# Side-chain swaps in a minibinder against a SAM-dependent methyltransferase

The target was a SAM-dependent methyltransferase from Pseudomonadota: MKPIEKSQIEQALNRNRPEGDTERDENRMPAELLHFIEISEGQKVGEMNSGRGYLSAIIAYALEKSGAVYAHTAPQSIERWKGNPIEKRLESFPQENLIPVVGEMENPNFPDEMDMIINCMTYHDTVWTKADRMKMNENIFASLKTGGSYCIIDHHSKDGHGIDDCHSIHRIEKAFVIEEVSRAGFYFDDDSDLFENPNDPLDQMVFEKDIRDRTSRFILIFKKEL

The starting design was an 85-residue minibinder: MELSEEGKRRLREIIEKYLGRKLSEAELSEVFRLSANIIEAGDEDDAFKLFDFLAVKYVPGPKDQLKLHDELMDVFEEYQRRARQ

Backbone model:
């Protein structure tokens, strides 16, 4: 599949989106992220725990000619949102290729033969919510086609901290994630320093004023080889 | 819009109702600081995540966590409505 050019992804940012979404673009750098993970023409892309659909909707615009985005919401989140947040988004901002899916974190209900699945800023949450992450990662692996990718973005913890900081400050160790995801059968393919921030001391809760939306974060690409 | 003294009192009362005790000064400082940041930023996804974190941190039962989360989101939404006037 042909990678979408970065400039074409940037055009997706100018499409009809809530004002709150556009205000987040500067710090979240979605075009740079999506270019690095190589979203490509015709792909089926899933987003784990997609929230109100900020990233999912950008991907759906970029893929509108021939691809689709499956935006996942867990049932417990539907209760807390008082409805499916993706369905609510689509009422005001319709996109035909942005498709809500509902399922537990362990079984998100993506179609078979997915090209890419993304977990953006919610992998660490699976630790303190006590999701079965091995089952989750194994089912993500099963949903991907051979050569498909699993992309994880999350907030750095300090080296050696493993999962110890996941609840208290919403951070997870990069090396722990690489090892855990590899055990589900994934090959660790690449990473990026796009979101590295040396001014983040890695010891504050991620919503603190000085670092909110500016935390030091890792970007990991895993592949299903066989 | 900034988190007012009345808003802080509301947050304290909401959390303490489900917690069943008074928050310490350190706990209040954390609650007010993080909530003020999120309310001023106006990011609904961050508010959802922060208030889920606070509910799980302070309240042990899932039903009370859901009610607490709902009431905290109501405060956030009220501030966003006022900001749009």

The site combined charged target residues, including R24, R52, R80, K82 and E208, with the aromatic rings of W81, W128, H170 and F207. The binder faced it with helices 2, 3 and 4 and the loop preceding helix 3.

All structures and outcomes here were predicted by computation, and binding was never measured. Each round applied one or two swaps to the best design so far, called the reference. Swapped positions always belong to the binder.

## Round 1: A41->I and D74->S

The pair A41->I and D74->S scored below the starting design, which remained the reference. In helix 2, A41 had only grazed target R212, whereas isoleucine packed against it. Position 74, in helix 4, made no lasting contact in either form. The binder's D43 and D45 gained salt bridges, but D43 lost one to target R28 and D45 lost its hydrogen bond to the target backbone at R52. The larger side chain may have shifted this polar network.

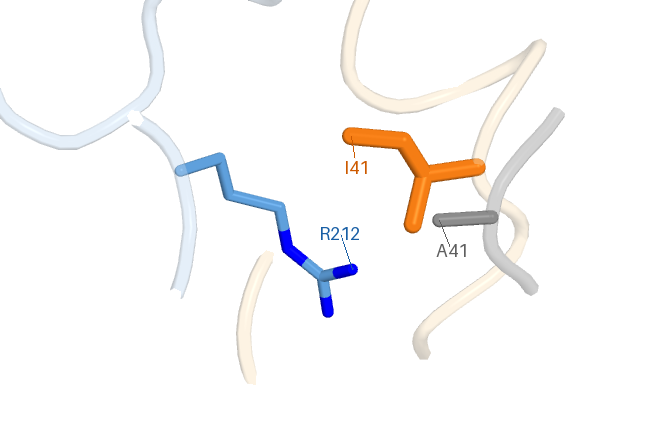
A41->I beside target R212, with the old side chain in gray, the new one in orange and target residues in blue. Here and below, any dashes link polar atoms that lie close in one sampled model; the text goes by what most predictions agree on, which may be fewer bonds.

## Round 2: G42->D and D52->T

Together, G42->D and D52->T were expected to enhance affinity, and both entered the reference. The loop residue G42 had formed a backbone hydrogen bond to target R24. Aspartate made no persistent contact there, although its neighbor D43 gained a salt bridge to target R212. In helix 3, position 52 exchanged a salt bridge with target R80 for packing against both R80 and W128. Threonine's methyl group plausibly suited the arginine's aliphatic stem and the indole ring, but neither swap could be credited alone.

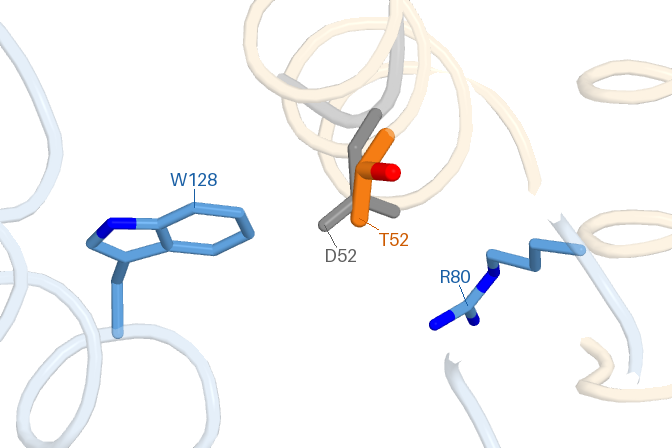
D52->T with target R80 and W128.

## Round 3: N37->F and K49->Y

Combining N37->F with K49->Y gave a design expected to be a weaker binder, and it was dropped. In helix 3, K49 had lightly touched target M121, T122 and F207; tyrosine packed more extensively and hydrogen-bonded to H124, D125 and H170. In helix 2, F37 packed against target M205, F207 and E208 but gave up asparagine's hydrogen bond to the F207 backbone. Binder R33 and L34 also lost packing, so the new rings may have made their contacts at their neighbors' expense.

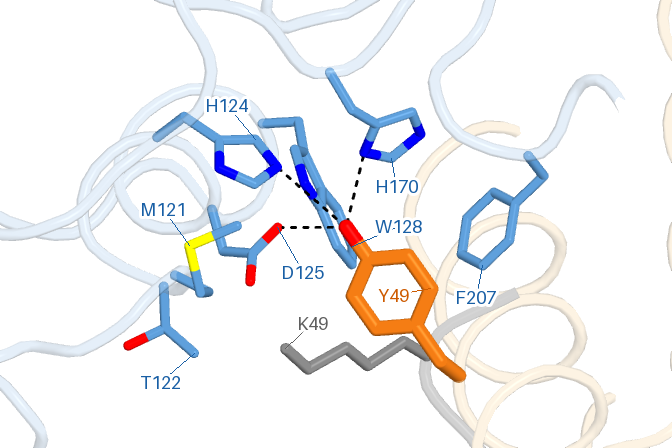
K49->Y among target residues including H124, D125, H170 and F207.

## Round 4: F53->L and D70->E

The calculation strongly disfavored F53->L with D70->E, and neither was kept. In helix 3, F53 had rested against target W128, H170 and M205, while D70 in helix 4 had formed a salt bridge with target K82. The variant could not be placed on the target with confidence, so its contacts could not be interpreted or the blame divided.

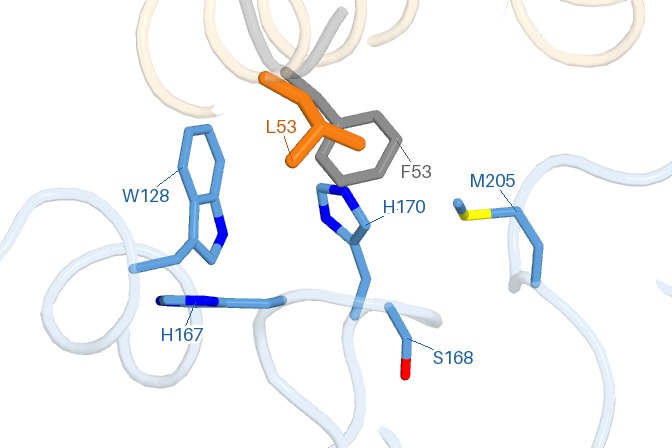
F53->L with target W128, H170 and M205.

## Round 5: F48->W and D70->V

F48->W and D70->V together scored far below the reference and were discarded. At position 48 in helix 3, tryptophan met the same target residues as phenylalanine: S77, R80 and W81. Valine at 70 could not form the salt bridge with target K82 and only brushed E79 and K82. The lost charge pair, crowding by the larger ring, or both could have been responsible.

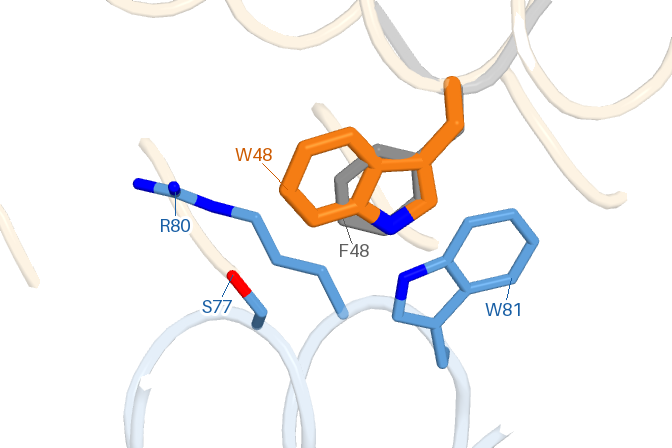
F48->W against target S77, R80 and W81.

## Round 6: A41->S

On its own, A41->S was expected to reduce affinity, so alanine stayed. Serine turned a slight contact with target R212 into a hydrogen bond, which did not explain the decline. One possibility is that the bond failed to repay the cost of desolvating a hydroxyl and replacing helix-favoring alanine.

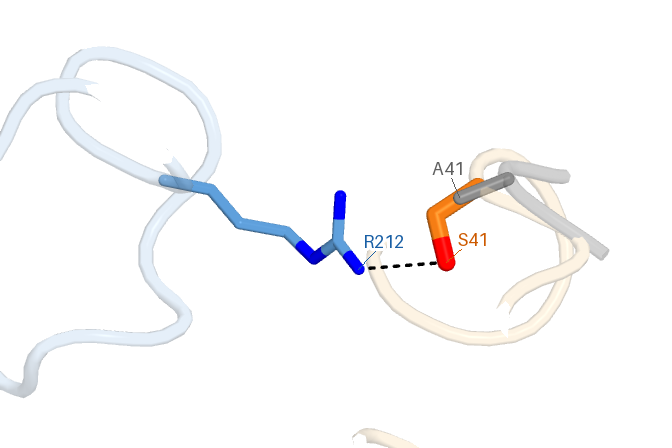
A41->S beside target R212.

## Round 7: F53->L

The single swap F53->L was predicted to be severely damaging and was rejected. As in round 4, no reliable binding arrangement emerged, showing that this swap sufficed without D70->E. Leucine is hydrophobic but lacks a flat ring, which suggested that the surface formed by target W128, H170 and M205 needed a broad aromatic partner.

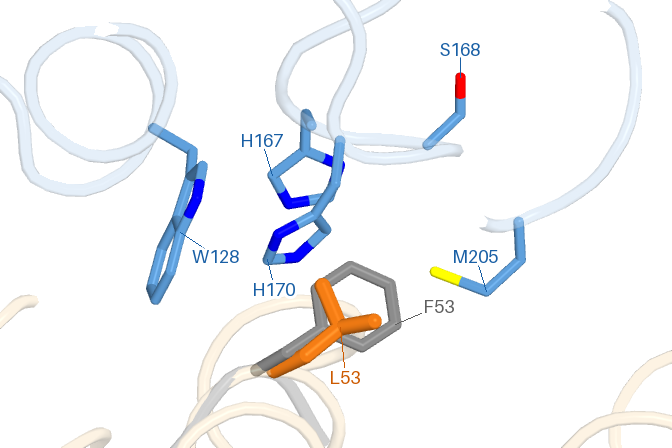
F53->L at the target surface around W128, H170 and M205.

## Round 8: D46->Y and D74->Y

With D46->Y and D74->Y, the design was expected to be a much weaker binder, and the reference stood. D46 in helix 3 had packed on target F207 and paired with R212, despite lying near the like-charged D213. Tyrosine packed against all three and hydrogen-bonded to D213, but could not keep the salt bridge. Y74 likewise lost a salt bridge that aspartate made to target K82 in this reference. Added packing apparently could not replace the charge pairs.

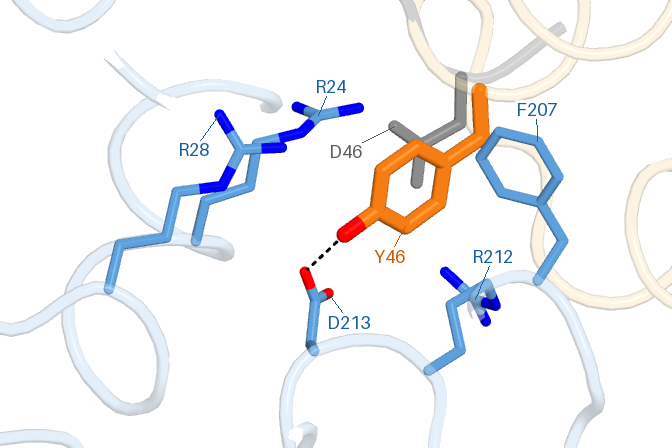
D46->Y with target F207, R212 and D213.

## Round 9: D45->N and F53->Y

The calculation disfavored D45->N with F53->Y, and both were set aside. Near the start of helix 3, D45 had bridged to target R24 and R52. Neutral asparagine retained only the hydrogen bond to the R52 backbone. Y53 kept phenylalanine's packing against target W128, H170 and M205, making the lost charge the likelier cause, although a cost from the added hydroxyl could not be excluded.

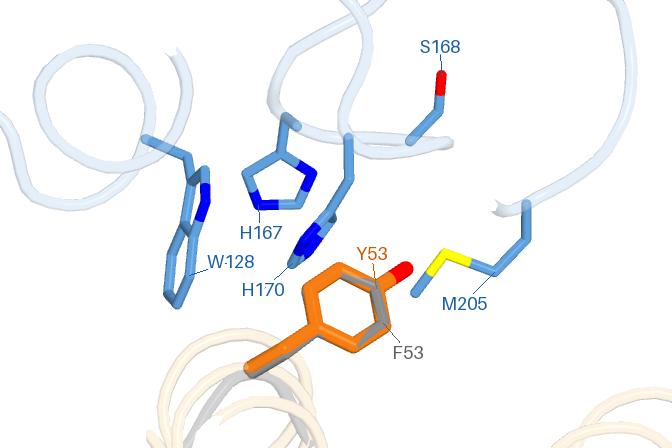
F53->Y with target W128, H170 and M205.

## Round 10: N37->D and T52->S

N37->D paired with T52->S was predicted to be highly damaging, leaving the reference unchanged. Aspartate at 37 hydrogen-bonded to the target backbone at K209 instead of F207 and brought a negative charge close to E208. Serine, lacking threonine's methyl group, scarcely reached target R80 and W128. Binder D45 also lost its bond to the target backbone at R52. Repulsion and looser packing were both plausible causes.

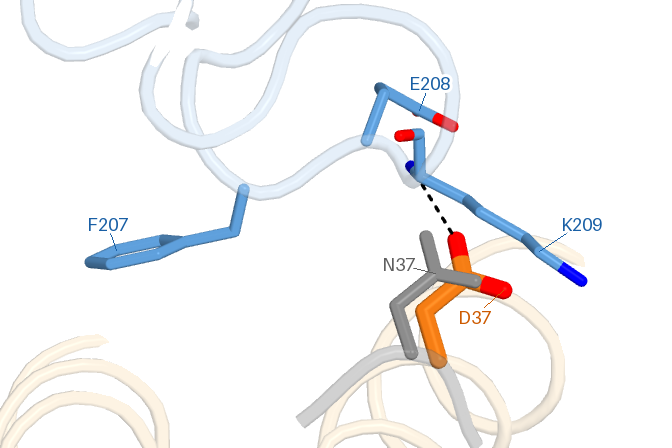
N37->D beside target F207, E208 and K209.

## Round 11: F48->V

F48->V scored above the reference and replaced it. Phenylalanine had contacted target S77, R80 and W81, whereas valine touched only W81. Elsewhere, binder D45 gained packing on target W81, and binder K49 gained packing and a salt bridge with target D125. The smaller side chain may have let helix 3 settle more closely, a reading consistent with the poor result of the tryptophan-containing pair in round 5.

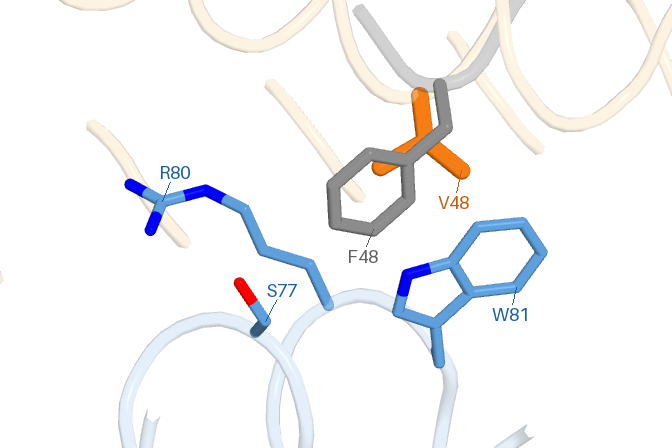
F48->V with target S77, R80 and W81.

## Round 12: D74->K

The charge reversal D74->K was predicted to be tolerated, scoring about level with the reference, and was not adopted. Neither residue held a consistent target contact here. The earlier salt bridge from position 74 to target K82 therefore appeared dispensable, at least in this design.

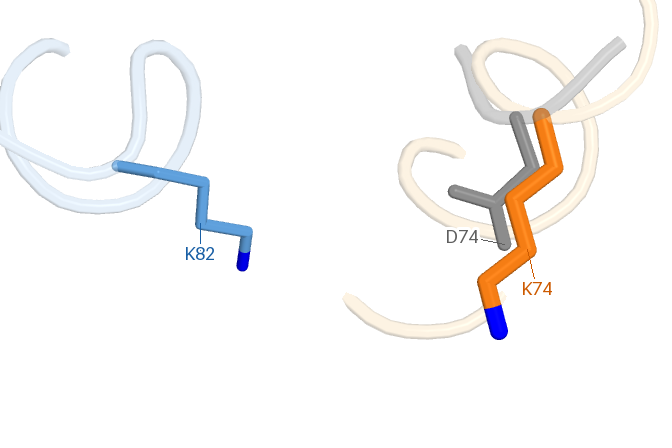
D74->K and target K82.

## Round 13: D46->N

D46->N was expected to reduce affinity, so aspartate was retained. Asparagine preserved the packing on target F207 and removed the like charge near D213, but lost the salt bridge to R212. Binder D43 and D45 also lost salt bridges, to target R212 and R52 respectively, while binder N37 and A41 picked up backbone hydrogen bonds. Together with round 8, this suggested that the charge at 46 was worth more than the repulsion cost.

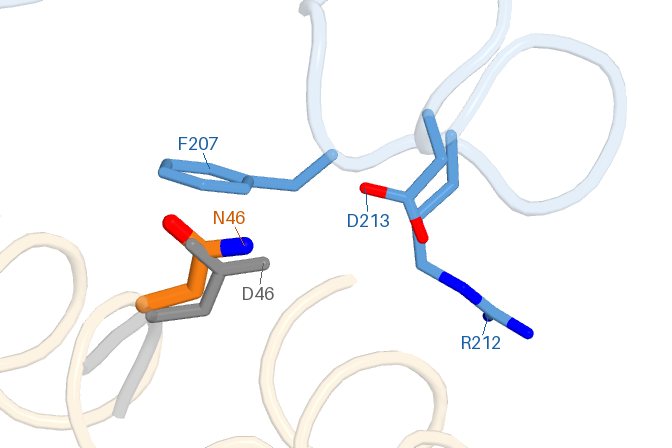
D46->N with target F207, R212 and D213.

## Round 14: A41->Q and D70->Q

The double swap A41->Q and D70->Q scored below the reference and went no further. Q41 packed against target R212, and Q70 replaced a faint contact with target K82 by a hydrogen bond to the E79 backbone. Other contacts shifted: binder K49 gained a hydrogen bond to target T122 but lost packing on D125 and F207, and binder D45 lost its salt bridge to target R52. Gains at the edges may again have disturbed helix 3.

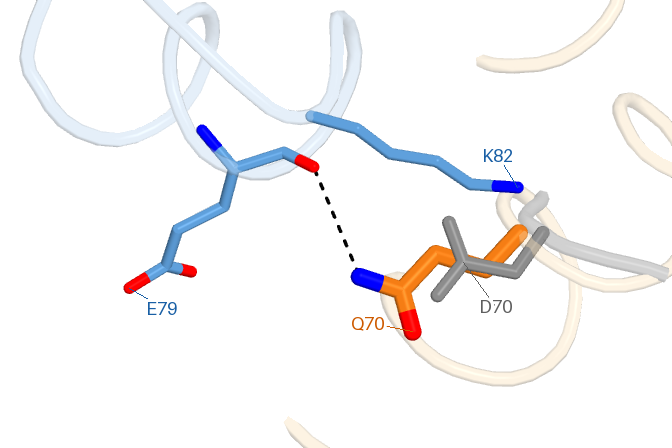
D70->Q with target E79 and K82.

## Round 15: R33->M and F53->W

R33->M with F53->W was predicted to be advantageous, and this design became the reference. In helix 2, methionine kept arginine's packing on target E208 without its salt bridge. W53 maintained the contacts with target W128, H170 and M205 and added hydrogen bonds to H170 and the H167 backbone. Binder K49 also gained packing on target H170. An indole offers both a broad ring and an NH donor, a plausible source of the gain, though the two swaps were not tested separately.

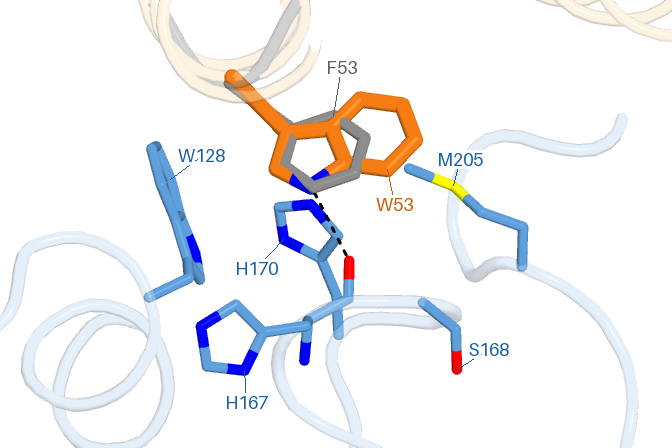
F53->W among target W128, H167, H170 and M205.

## Round 16: H69->F

H69->F left the predicted affinity essentially unchanged, and histidine was kept. Both rings packed against target R80 from helix 4, although binder T52 lost a hydrogen bond to that arginine in the variant. Either ring seemed adequate here.

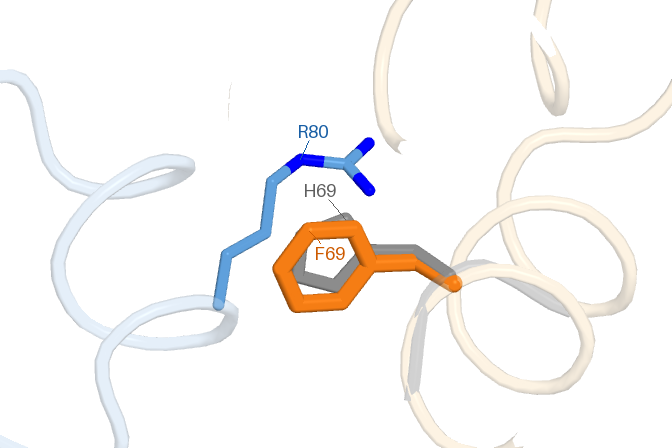
H69->F against target R80.

## The final design

The best design came from round 15 and carried R33->M, G42->D, F48->V, D52->T and F53->W. It scored far above the start, and its interface was predicted with confidence.

Its sequence was: MELSEEGKRRLREIIEKYLGRKLSEAELSEVFMLSANIIEADDEDDAVKLFTWLAVKYVPGPKDQLKLHDELMDVFEEYQRRARQ

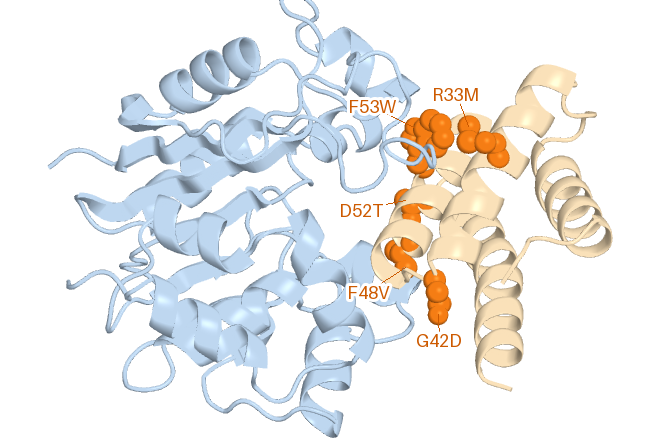
The final complex, with the target in pale blue, the binder in pale orange and side chains that differ from the start as orange spheres.

## What the predictions favored

The predictions favored an interface centered on binder helix 3. Position 53 needed an aromatic ring against target W128, H170 and M205, with tryptophan in the best design. Compact valine was preferred at 48, beside target W81. Threonine at 52 fitted against target R80 and W128, and lysine at 49 paired with target D125.

Acidic side chains at binder positions 43 to 46 complemented target R24, R28, R52 and R212. Helix 2 supplied hydrophobic packing on target F207 through L34 and I38, plus a hydrogen bond from N37 to the target backbone. Binder positions 69 and 74 each tolerated a swap, whereas no design that replaced A41 or D70 was favored.

The clearest changes to avoid were leucine at 53 and loss of the charge at 46. Paired swaps also cautioned against neutralizing 45, enlarging 48, shrinking 52 or placing an acid at 37 near target E208. Extra contacts at a swapped position were often not enough, particularly when neighboring residues lost theirs.